Student: Which sequences are we starting from?

The target, a DUF721 domain-containing protein from a Gammaproteobacteria bacterium: MKKISSFLPKHVINKQDLLTHINTQLNHILEDKLKTKVTITSIKDNILIVFCEDSSVATLMRFEKHRYLKLLNQNSRIKILDMKICI

The starting nanobody: QVQLQESGGGLVQAGGSLRLSCAASGSDFRYFYFGWYRQAPGKEREQVAGIRSDGTPYYADSVKGRFTISRDNDTVYLQMNSLKPEDTAVYYCAAFDYRLVGSGSALLYWGQGTQVTVSS

Backbone model:
Amino acid sequence: MKKISSFLPKHVINKQDLLTHINTQLNHILEDKLKTKVTITSIKDNILIVFCEDSSVATLMRFEKHRYLKLLNQNSRIKILDMKICI
Amino acid sequence: QVQLQESGGGLVQAGGSLRLSCAASGSDFRYFYFGWYRQAPGKEREQVAGIRSDGTPYYADSVKGRFTISRDNDTVYLQMNSLKPEDTAVYYCAAFDYRLVGSGSALLYWGQGTQVTVSS
């Protein structure tokens, strides 16, 4: 069966759905001032790639990383092993 | 303006204890988060422990149960028990004002570091 290659491949749609679900879960647990400033952009080897608006946000996310991982794994569709915090 | 000064490092035998202190000055620290970081030669700096403005602590897995972070006004402490040779590093105090997170400013302040050496 041929994928619609001029639009979106099937695995891109599935990955986008996964990212949307995990970003929604992260947004529920972030403090209000961090909402919209933190985005999970990809998942690689069960490690989240997380982009932060600036170094101040990244510093907080690194400080709180283990708490966020614990909360995300409580309801995760996949096992999340780590976050890589990027700017 | 903000200044952090570590003290309490030194040479200690494996299994021993040290207490590090970080004296902070130059601001109102009620809303600051503090952390202890360490850097061994040839390695990246890593967070060892942290403490929120409300006193809530965090510990890296490698030190959990051995280290205790605490704070008293503008002074932050790290009690290090059951020390191992792999704990050998320069230890840094770091701080940031939680009120300014997300404002576009990078506000992580660092101390000069204090050497901890654990001999076998």

Where do they meet?

Tutor: On a mostly helical surface of the target, where hydrophobic Leu60 and Phe63 lie among polar and charged residues. The binder's Tyr33, in CDR1, rests against that pair. In CDR2, Arg52 reaches the target's Glu31 and Glu64, and Tyr58 lies against His66. CDR3 covers the target's Lys33, Val57, Thr59 and Leu60, with backbone hydrogen bonds to Lys33, Asp54 and Ser56. Numbering is sequential along each chain, with no antibody scheme. All structures and effects on binding here are computed predictions, not measurements.

Student: What happens with the binder mutation Arg52Ser?

Tutor: It comes out behind the starting design in the prediction. Arg52 forms salt bridges with the target's Glu31 and Glu64, though it also sits near the like-charged Arg67. With serine, the binder cannot be placed reliably. A short, neutral side chain presumably cannot replace that long reach to the acidic groups.

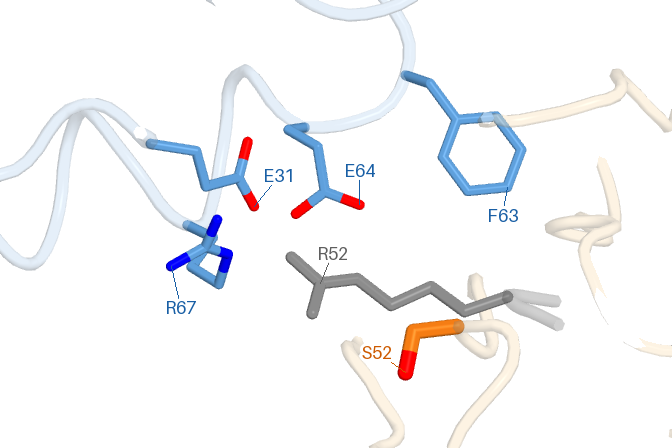
Arg52Ser near the target's Glu31, Glu64 and Arg67, with the old side chain in gray, the new one in orange and target residues in blue. Dashes in these pictures mark polar contacts in a single prediction; the text goes by what most predictions agree on, which may be fewer bonds.

Student: And Tyr98Phe, in CDR3?

Tutor: The prediction puts it about level with the start, which remains the current lead. Phenylalanine keeps the packing against the target's Lys33 and Leu60 and the backbone hydrogen bond to Lys33, and it also touches Glu31. In this setting the hydroxyl seems to add little.

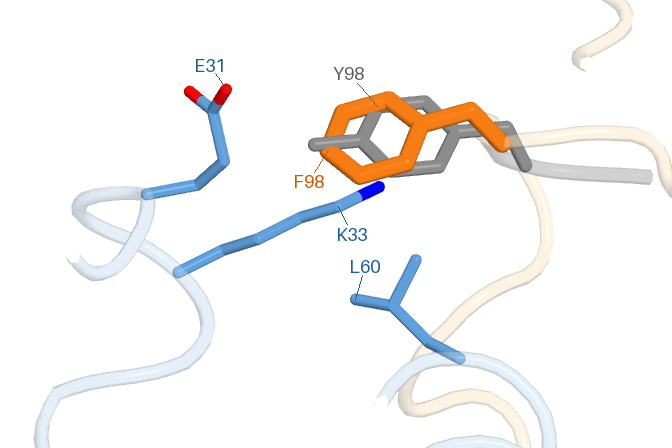
Tyr98Phe with the target's Glu31, Lys33 and Leu60.

Student: How does Gly102Leu fare?

Tutor: This mutant comes out ahead in the prediction and becomes the current lead. Gly102, in CDR3, offers only a backbone hydrogen bond to the target's Ser56. Leucine instead nestles against Lys33, Leu34 and Lys37. Lysines have long hydrocarbon stems, so these residues probably make a good seat for a nonpolar side chain.

Other contacts shift too. The binder's Gly104 moves its backbone bond from Asp54 to Ser56, and Ala106 also bonds to Ser56. Tyr98 gives up packing on Lys33 and gains a hydrogen bond to Glu31, while Arg52 loses its salt bridge to Glu31.

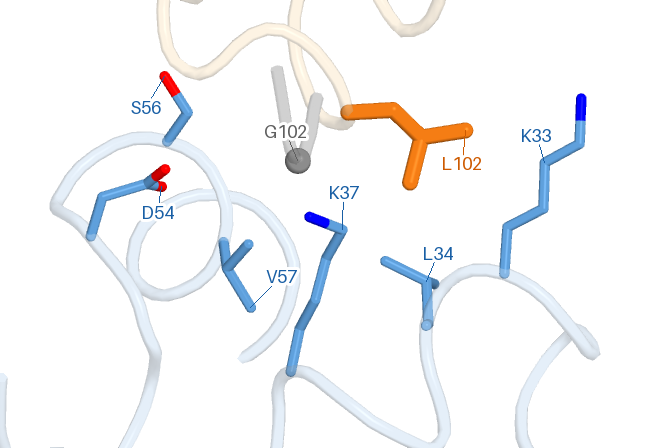
Gly102Leu with the target's Lys33, Leu34, Lys37 and Ser56.

Student: With Leu102 carried forward, what does Tyr33Thr do?

Tutor: It falls far behind in the prediction. The CDR1 tyrosine covers the target's Leu60 and Phe63, whereas threonine reaches only Phe63. The binder's Tyr37 and Leu108 pick up contacts with Phe63, and its Gln47 with His66, but these apparently cannot replace a broad ring over the hydrophobic patch.

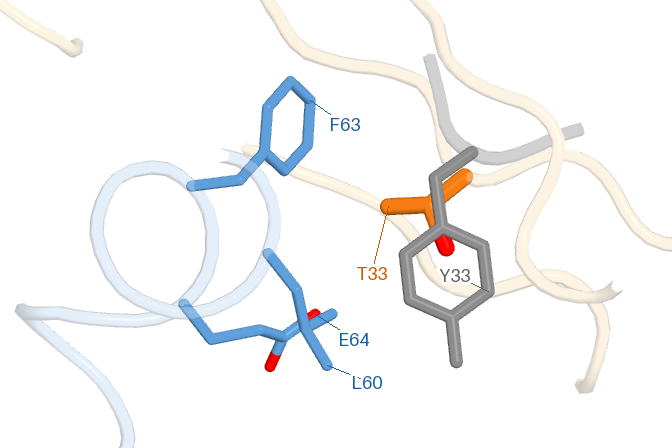
Tyr33Thr with the target's Leu60, Phe63 and Glu64.

Student: What about Ile51Glu?

Tutor: That comes out far behind the current lead, with no dependable predicted arrangement. Ile51, in CDR2, only grazes the target's Phe63, so contacts hardly explain it. This position usually faces into a nanobody's core, where a charge could disturb the loop's support.

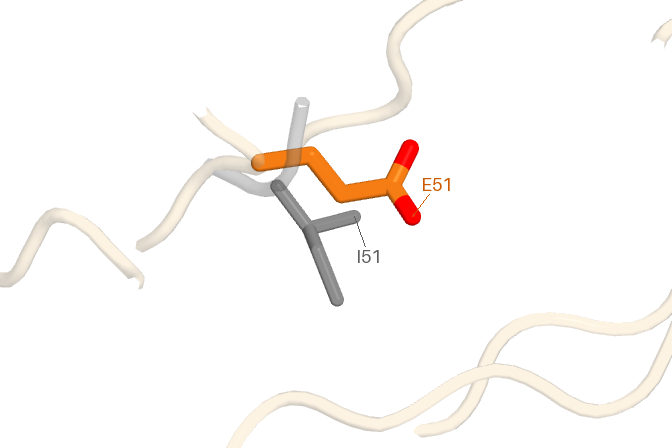
Ile51Glu laid onto the earlier design's pose, with no target residue close enough to be drawn.

Student: And its neighbor, with Gly50Ile?

Tutor: The prediction places it far behind. Gly50 just brushes the target's Phe63, while isoleucine presses on Phe63 and Glu64. The binder's Tyr33 also gains contact with Glu64, and its Tyr58 and Asp61 reach Lys70, the latter through a salt bridge. Added contacts need not mean a better fit: the branched side chain may take up room that Phe63 needs.

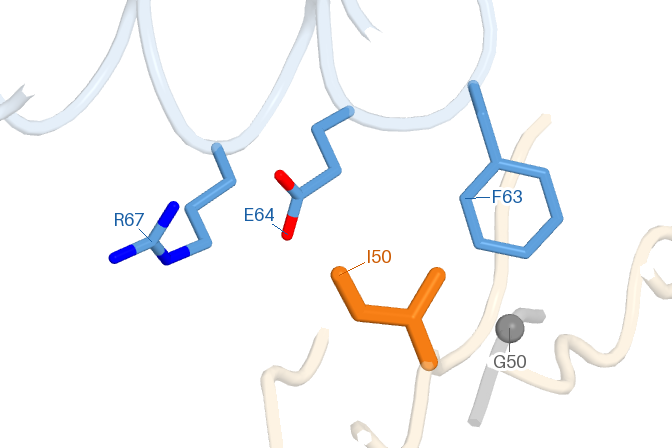
Gly50Ile with the target's Phe63, Glu64 and Arg67.

Student: How does Phe96Tyr + Val101Leu turn out?

Tutor: The pair ends up far behind in the prediction. In the current lead, Phe96 lies against the target's Thr59, Leu60 and Phe63, and Val101 against Val57 and Leu60. Both CDR3 side chains grow, and the mutant has no convincing docked position. Crowding is plausible, but this pair alone cannot tell us which mutation is responsible.

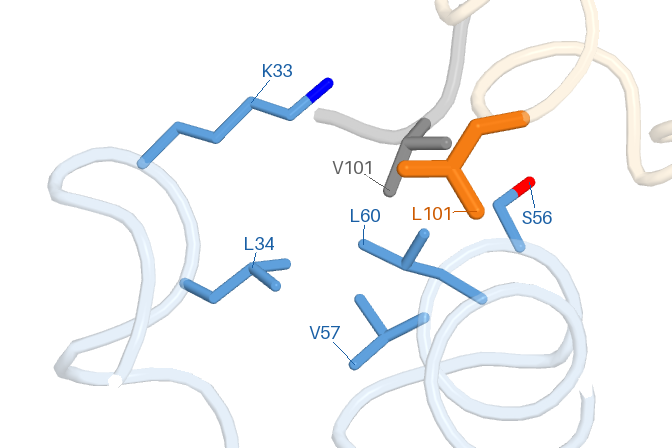
Val101Leu with the target's Ser56, Val57 and Leu60.

Student: What does Arg52Ile give?

Tutor: A mutant that comes out far behind in the prediction, its placement uncertain. In the current lead, Arg52 still pairs with the target's Glu64. Isoleucine removes the repulsion from Arg67 but also that salt bridge. Together with the serine result, this suggests that arginine's charge or reach outweighs the repulsion.

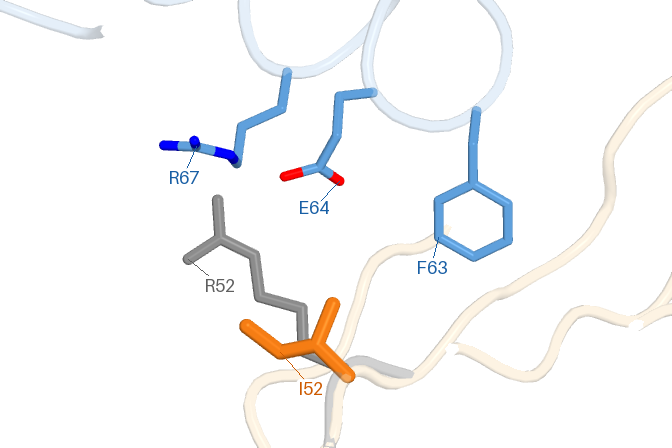
Arg52Ile laid onto the earlier design's pose, near the target's Phe63, Glu64 and Arg67.

Student: And Leu100Ile?

Tutor: It lands far behind in the prediction, and the complex is no longer well defined. Leu100 makes only glancing contact with the target's Ser56, so the interface offers no clear explanation. Isoleucine branches closer to the backbone, which might alter the shape of CDR3.

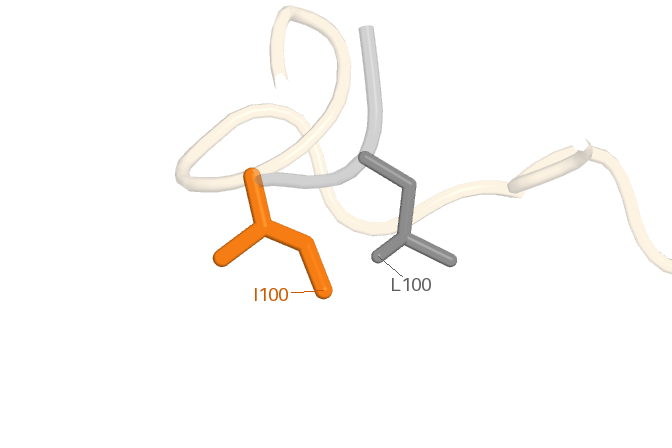
Leu100Ile, with no target residue close enough to be drawn.

Student: Further along that loop, what about Gly104Ser?

Tutor: In the prediction it trails far behind. Gly104 hydrogen-bonds through its backbone to the target's Ser56, and the serine mutant has no reliable binding geometry. Glycine can adopt backbone angles that are awkward for other residues, so the loop may need that freedom, or simply the space.

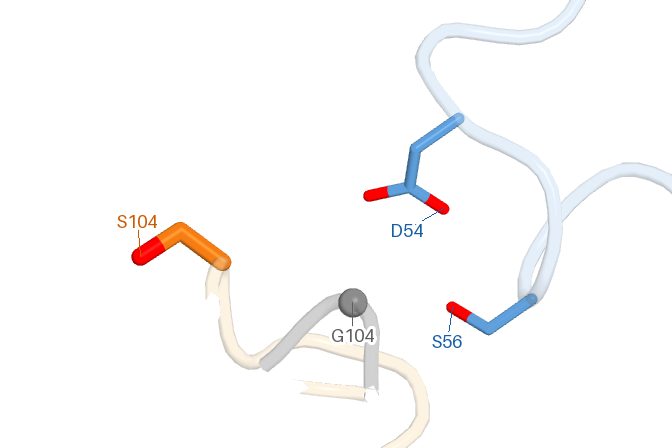
Gly104Ser with the target's Asp54 and Ser56.

Student: Where does Ile51Val + Val101Leu stand?

Tutor: Far behind the current lead in the prediction, and without a trustworthy placement. The binder's Ile51, at the fringe of the target's Phe63, gets shorter, while Val101, against Val57 and Leu60, gets longer. Both mutants containing Val101Leu fare badly, which makes it suspect, but it never appears alone.

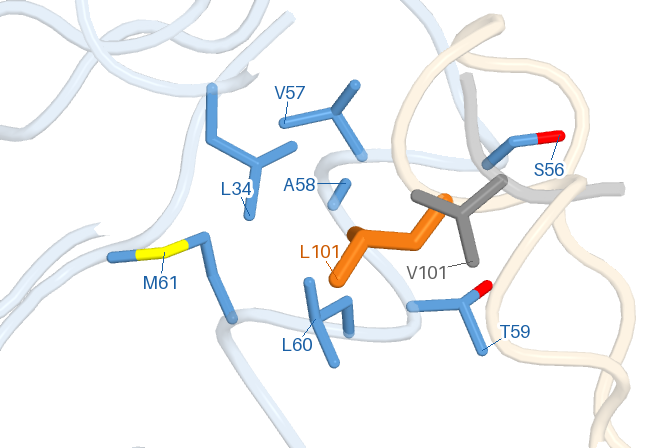
Val101Leu laid onto the earlier design's pose, near the target's Val57, Thr59 and Leu60.

Student: What is the effect of Tyr58Leu?

Tutor: It comes out behind in the prediction. The CDR2 tyrosine lies against the target's His66, while leucine contacts Phe63 instead. A flat aromatic ring probably suits the histidine better, and the new hydrophobic contact does not seem to repay its loss.

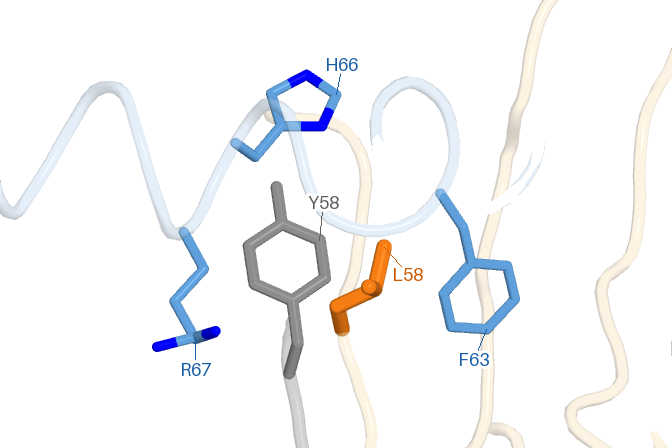
Tyr58Leu with the target's Phe63, His66 and Arg67.

Student: And Gly35Leu + Gly50Ala?

Tutor: Together they come out far behind, with no settled pose in the prediction. These glycines, in CDR1 and CDR2, both lie at the edge of contact with the target's Phe63. Their lack of side chains may leave a hollow for its ring. That fits Gly50Ile, though the two mutations here cannot be separated.

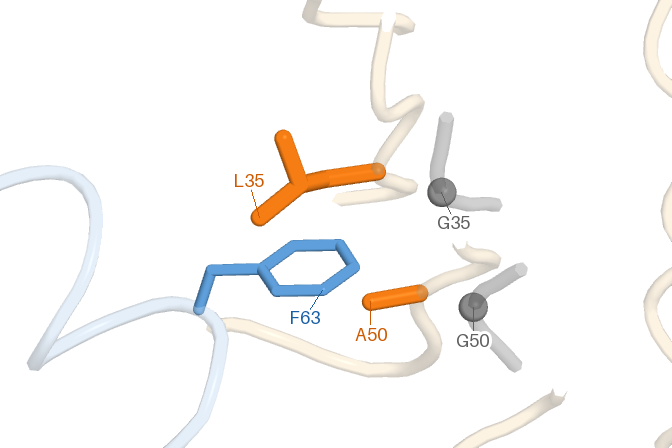
Gly35Leu + Gly50Ala with the target's Phe63.

Student: How about Arg52Lys + Phe96Tyr?

Tutor: The prediction leaves this mutant far behind and its docking unresolved. Lysine keeps the positive charge that faces the target's Glu64, but with shorter reach and fewer ways to hydrogen-bond. Tyrosine adds a hydroxyl to the ring lying on Thr59, Leu60 and Phe63. Either could matter, so we cannot judge lysine on its own.

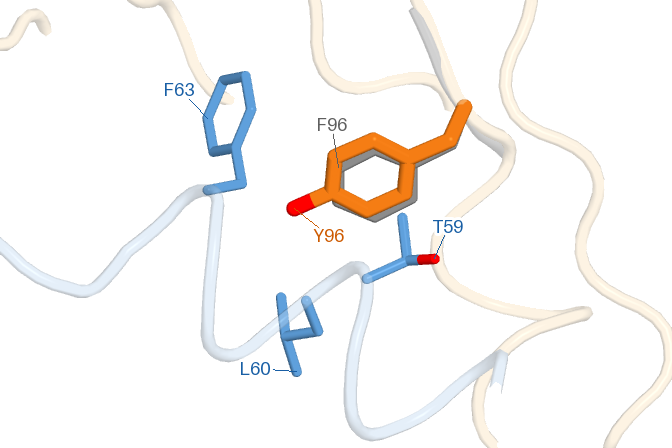
Phe96Tyr laid onto the earlier design's pose, with the target's Thr59, Leu60 and Phe63.

Student: What happens with Tyr58Leu + Ser105Leu?

Tutor: It comes out roughly even in the prediction, and neither mutation is kept. Leu58 again trades the target's His66 for Phe63, while CDR3 position 105 keeps its backbone hydrogen bond to Ser56. Since Tyr58Leu alone is behind, Ser105Leu appears to compensate, though the contacts do not show how.

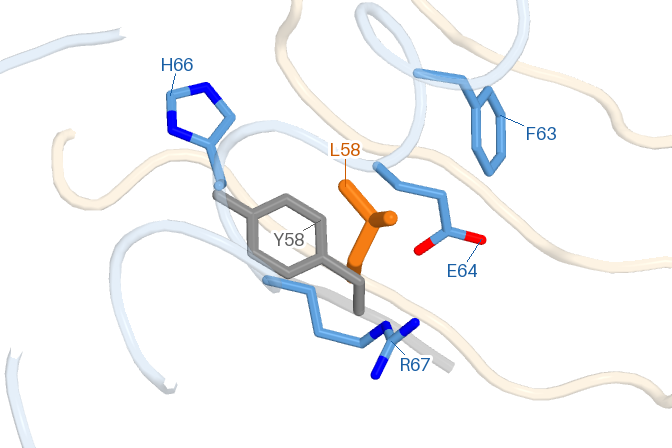
Tyr58Leu with the target's Phe63, Glu64, His66 and Arg67.

Student: And Phe96Tyr by itself?

Tutor: It comes out far behind in the prediction, with no credible placement. The only addition is a hydroxyl on the ring that meets the target's Thr59, Leu60 and Phe63. It may not fit, or may be buried without a hydrogen-bond partner. This mutation could account for the results of both pairs containing it, so those say little about Val101Leu or Arg52Lys.

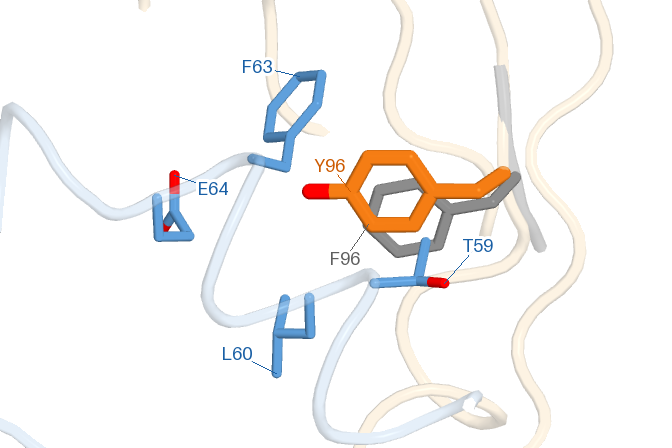
Phe96Tyr laid onto the earlier design's pose, with the target's Thr59, Leu60, Phe63 and Glu64.

Student: What does Tyr33Arg do?

Tutor: It drops far behind in the prediction, and the binder's position becomes uncertain. A flexible, charged side chain replaces the ring on the target's Leu60 and Phe63. As with threonine, the likely problem is poor coverage of that nonpolar surface, even though the target's acidic Glu64 is nearby.

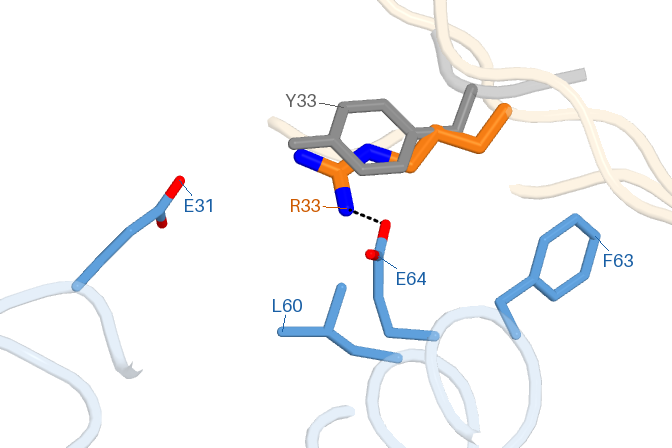
Tyr33Arg with the target's Glu31, Leu60, Phe63 and Glu64.

Student: How does Leu102Asp compare?

Tutor: It comes out behind the current lead in the prediction. Aspartate forms salt bridges with the target's Lys33 and Lys37 and still packs on Lys33, but loses leucine's packing against Leu34 and Lys37. Exposed salt bridges compete with water, so covering Leu34 and the lysine stems is probably worth more here.

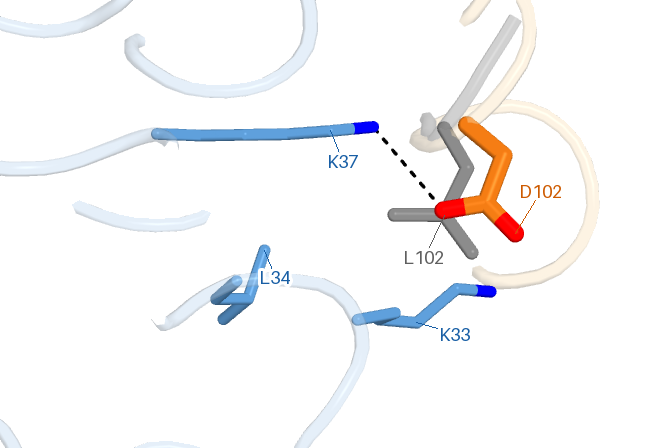
Leu102Asp with the target's Lys33, Leu34 and Lys37.

Student: And Tyr33Phe + Phe96Leu?

Tutor: This pair comes out ahead in the prediction and becomes the current lead. Phe33 keeps the target's Leu60 and Phe63 and adds Glu64. Leu96 holds on to Leu60 and Phe63 but lets go of Thr59. Elsewhere, the binder's Tyr37 gains packing on Phe63, Gln47 on His66, and Arg52 on Glu64. Both side chains become smaller and neither carries a polar group, which may let the surfaces settle closer. Neither mutation appears alone, so the credit belongs to the pair.

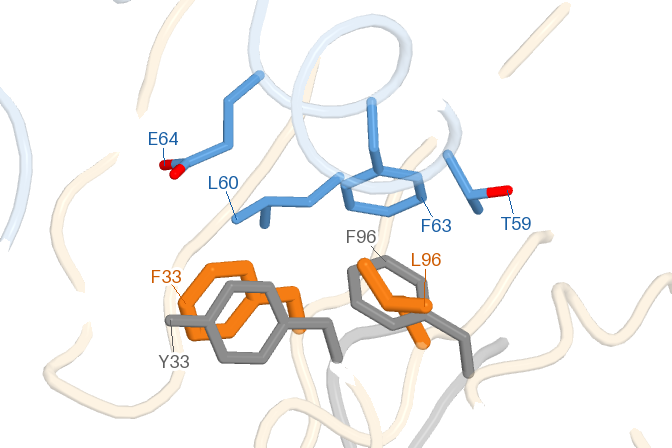
Tyr33Phe + Phe96Leu with the target's Thr59, Leu60, Phe63 and Glu64.

Student: Which design is best overall?

Tutor: The one carrying Tyr33Phe + Phe96Leu + Gly102Leu. It comes out far ahead of the start in the prediction, although confidence in its modelled interface is only moderate.

Its sequence is: QVQLQESGGGLVQAGGSLRLSCAASGSDFRYFFFGWYRQAPGKEREQVAGIRSDGTPYYADSVKGRFTISRDNDTVYLQMNSLKPEDTAVYYCAALDYRLVLSGSALLYWGQGTQVTVSS

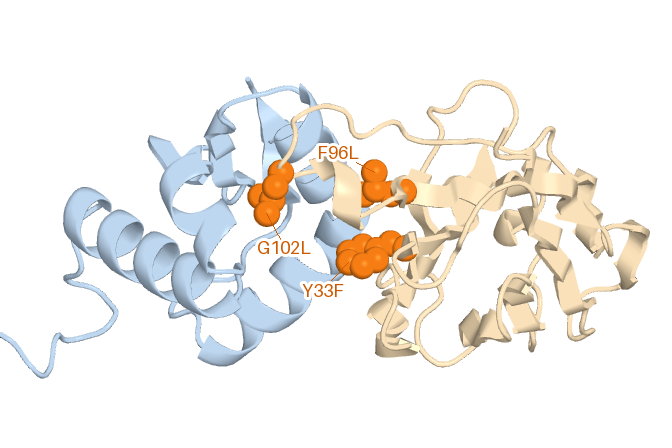
The whole final complex, with the target in pale blue, the binder in pale orange and the side chains that differ from the start as orange spheres.

Student: So what does this target want from a binder?

Tutor: The predictions favor nonpolar cover for the target's Leu60 and Phe63. The binder supplies it with an aromatic ring at 33 and a hydrophobic residue at 96, best as Phe33 with Leu96, supported by Tyr37, Tyr98, Val101 and Leu108. They also favor leucine at 102, against the target's Lys33 and Leu34, over glycine or aspartate.

Around that center, they favor the binder's Arg52 for its salt bridge to Glu64, Tyr58 against His66, and a CDR3 backbone that bonds to Ser56 through positions 104 to 106. Position 98 appears to accept tyrosine or phenylalanine, at least in the starting design.

On the binder, the predictions argue against threonine or arginine at 33, tyrosine at 96, serine or isoleucine at 52, and added bulk at Gly50, perhaps also at Gly35. They also favor leaving Ile51, Leu100 and Gly104 alone, since residues with little side-chain contact may still hold the loops in shape.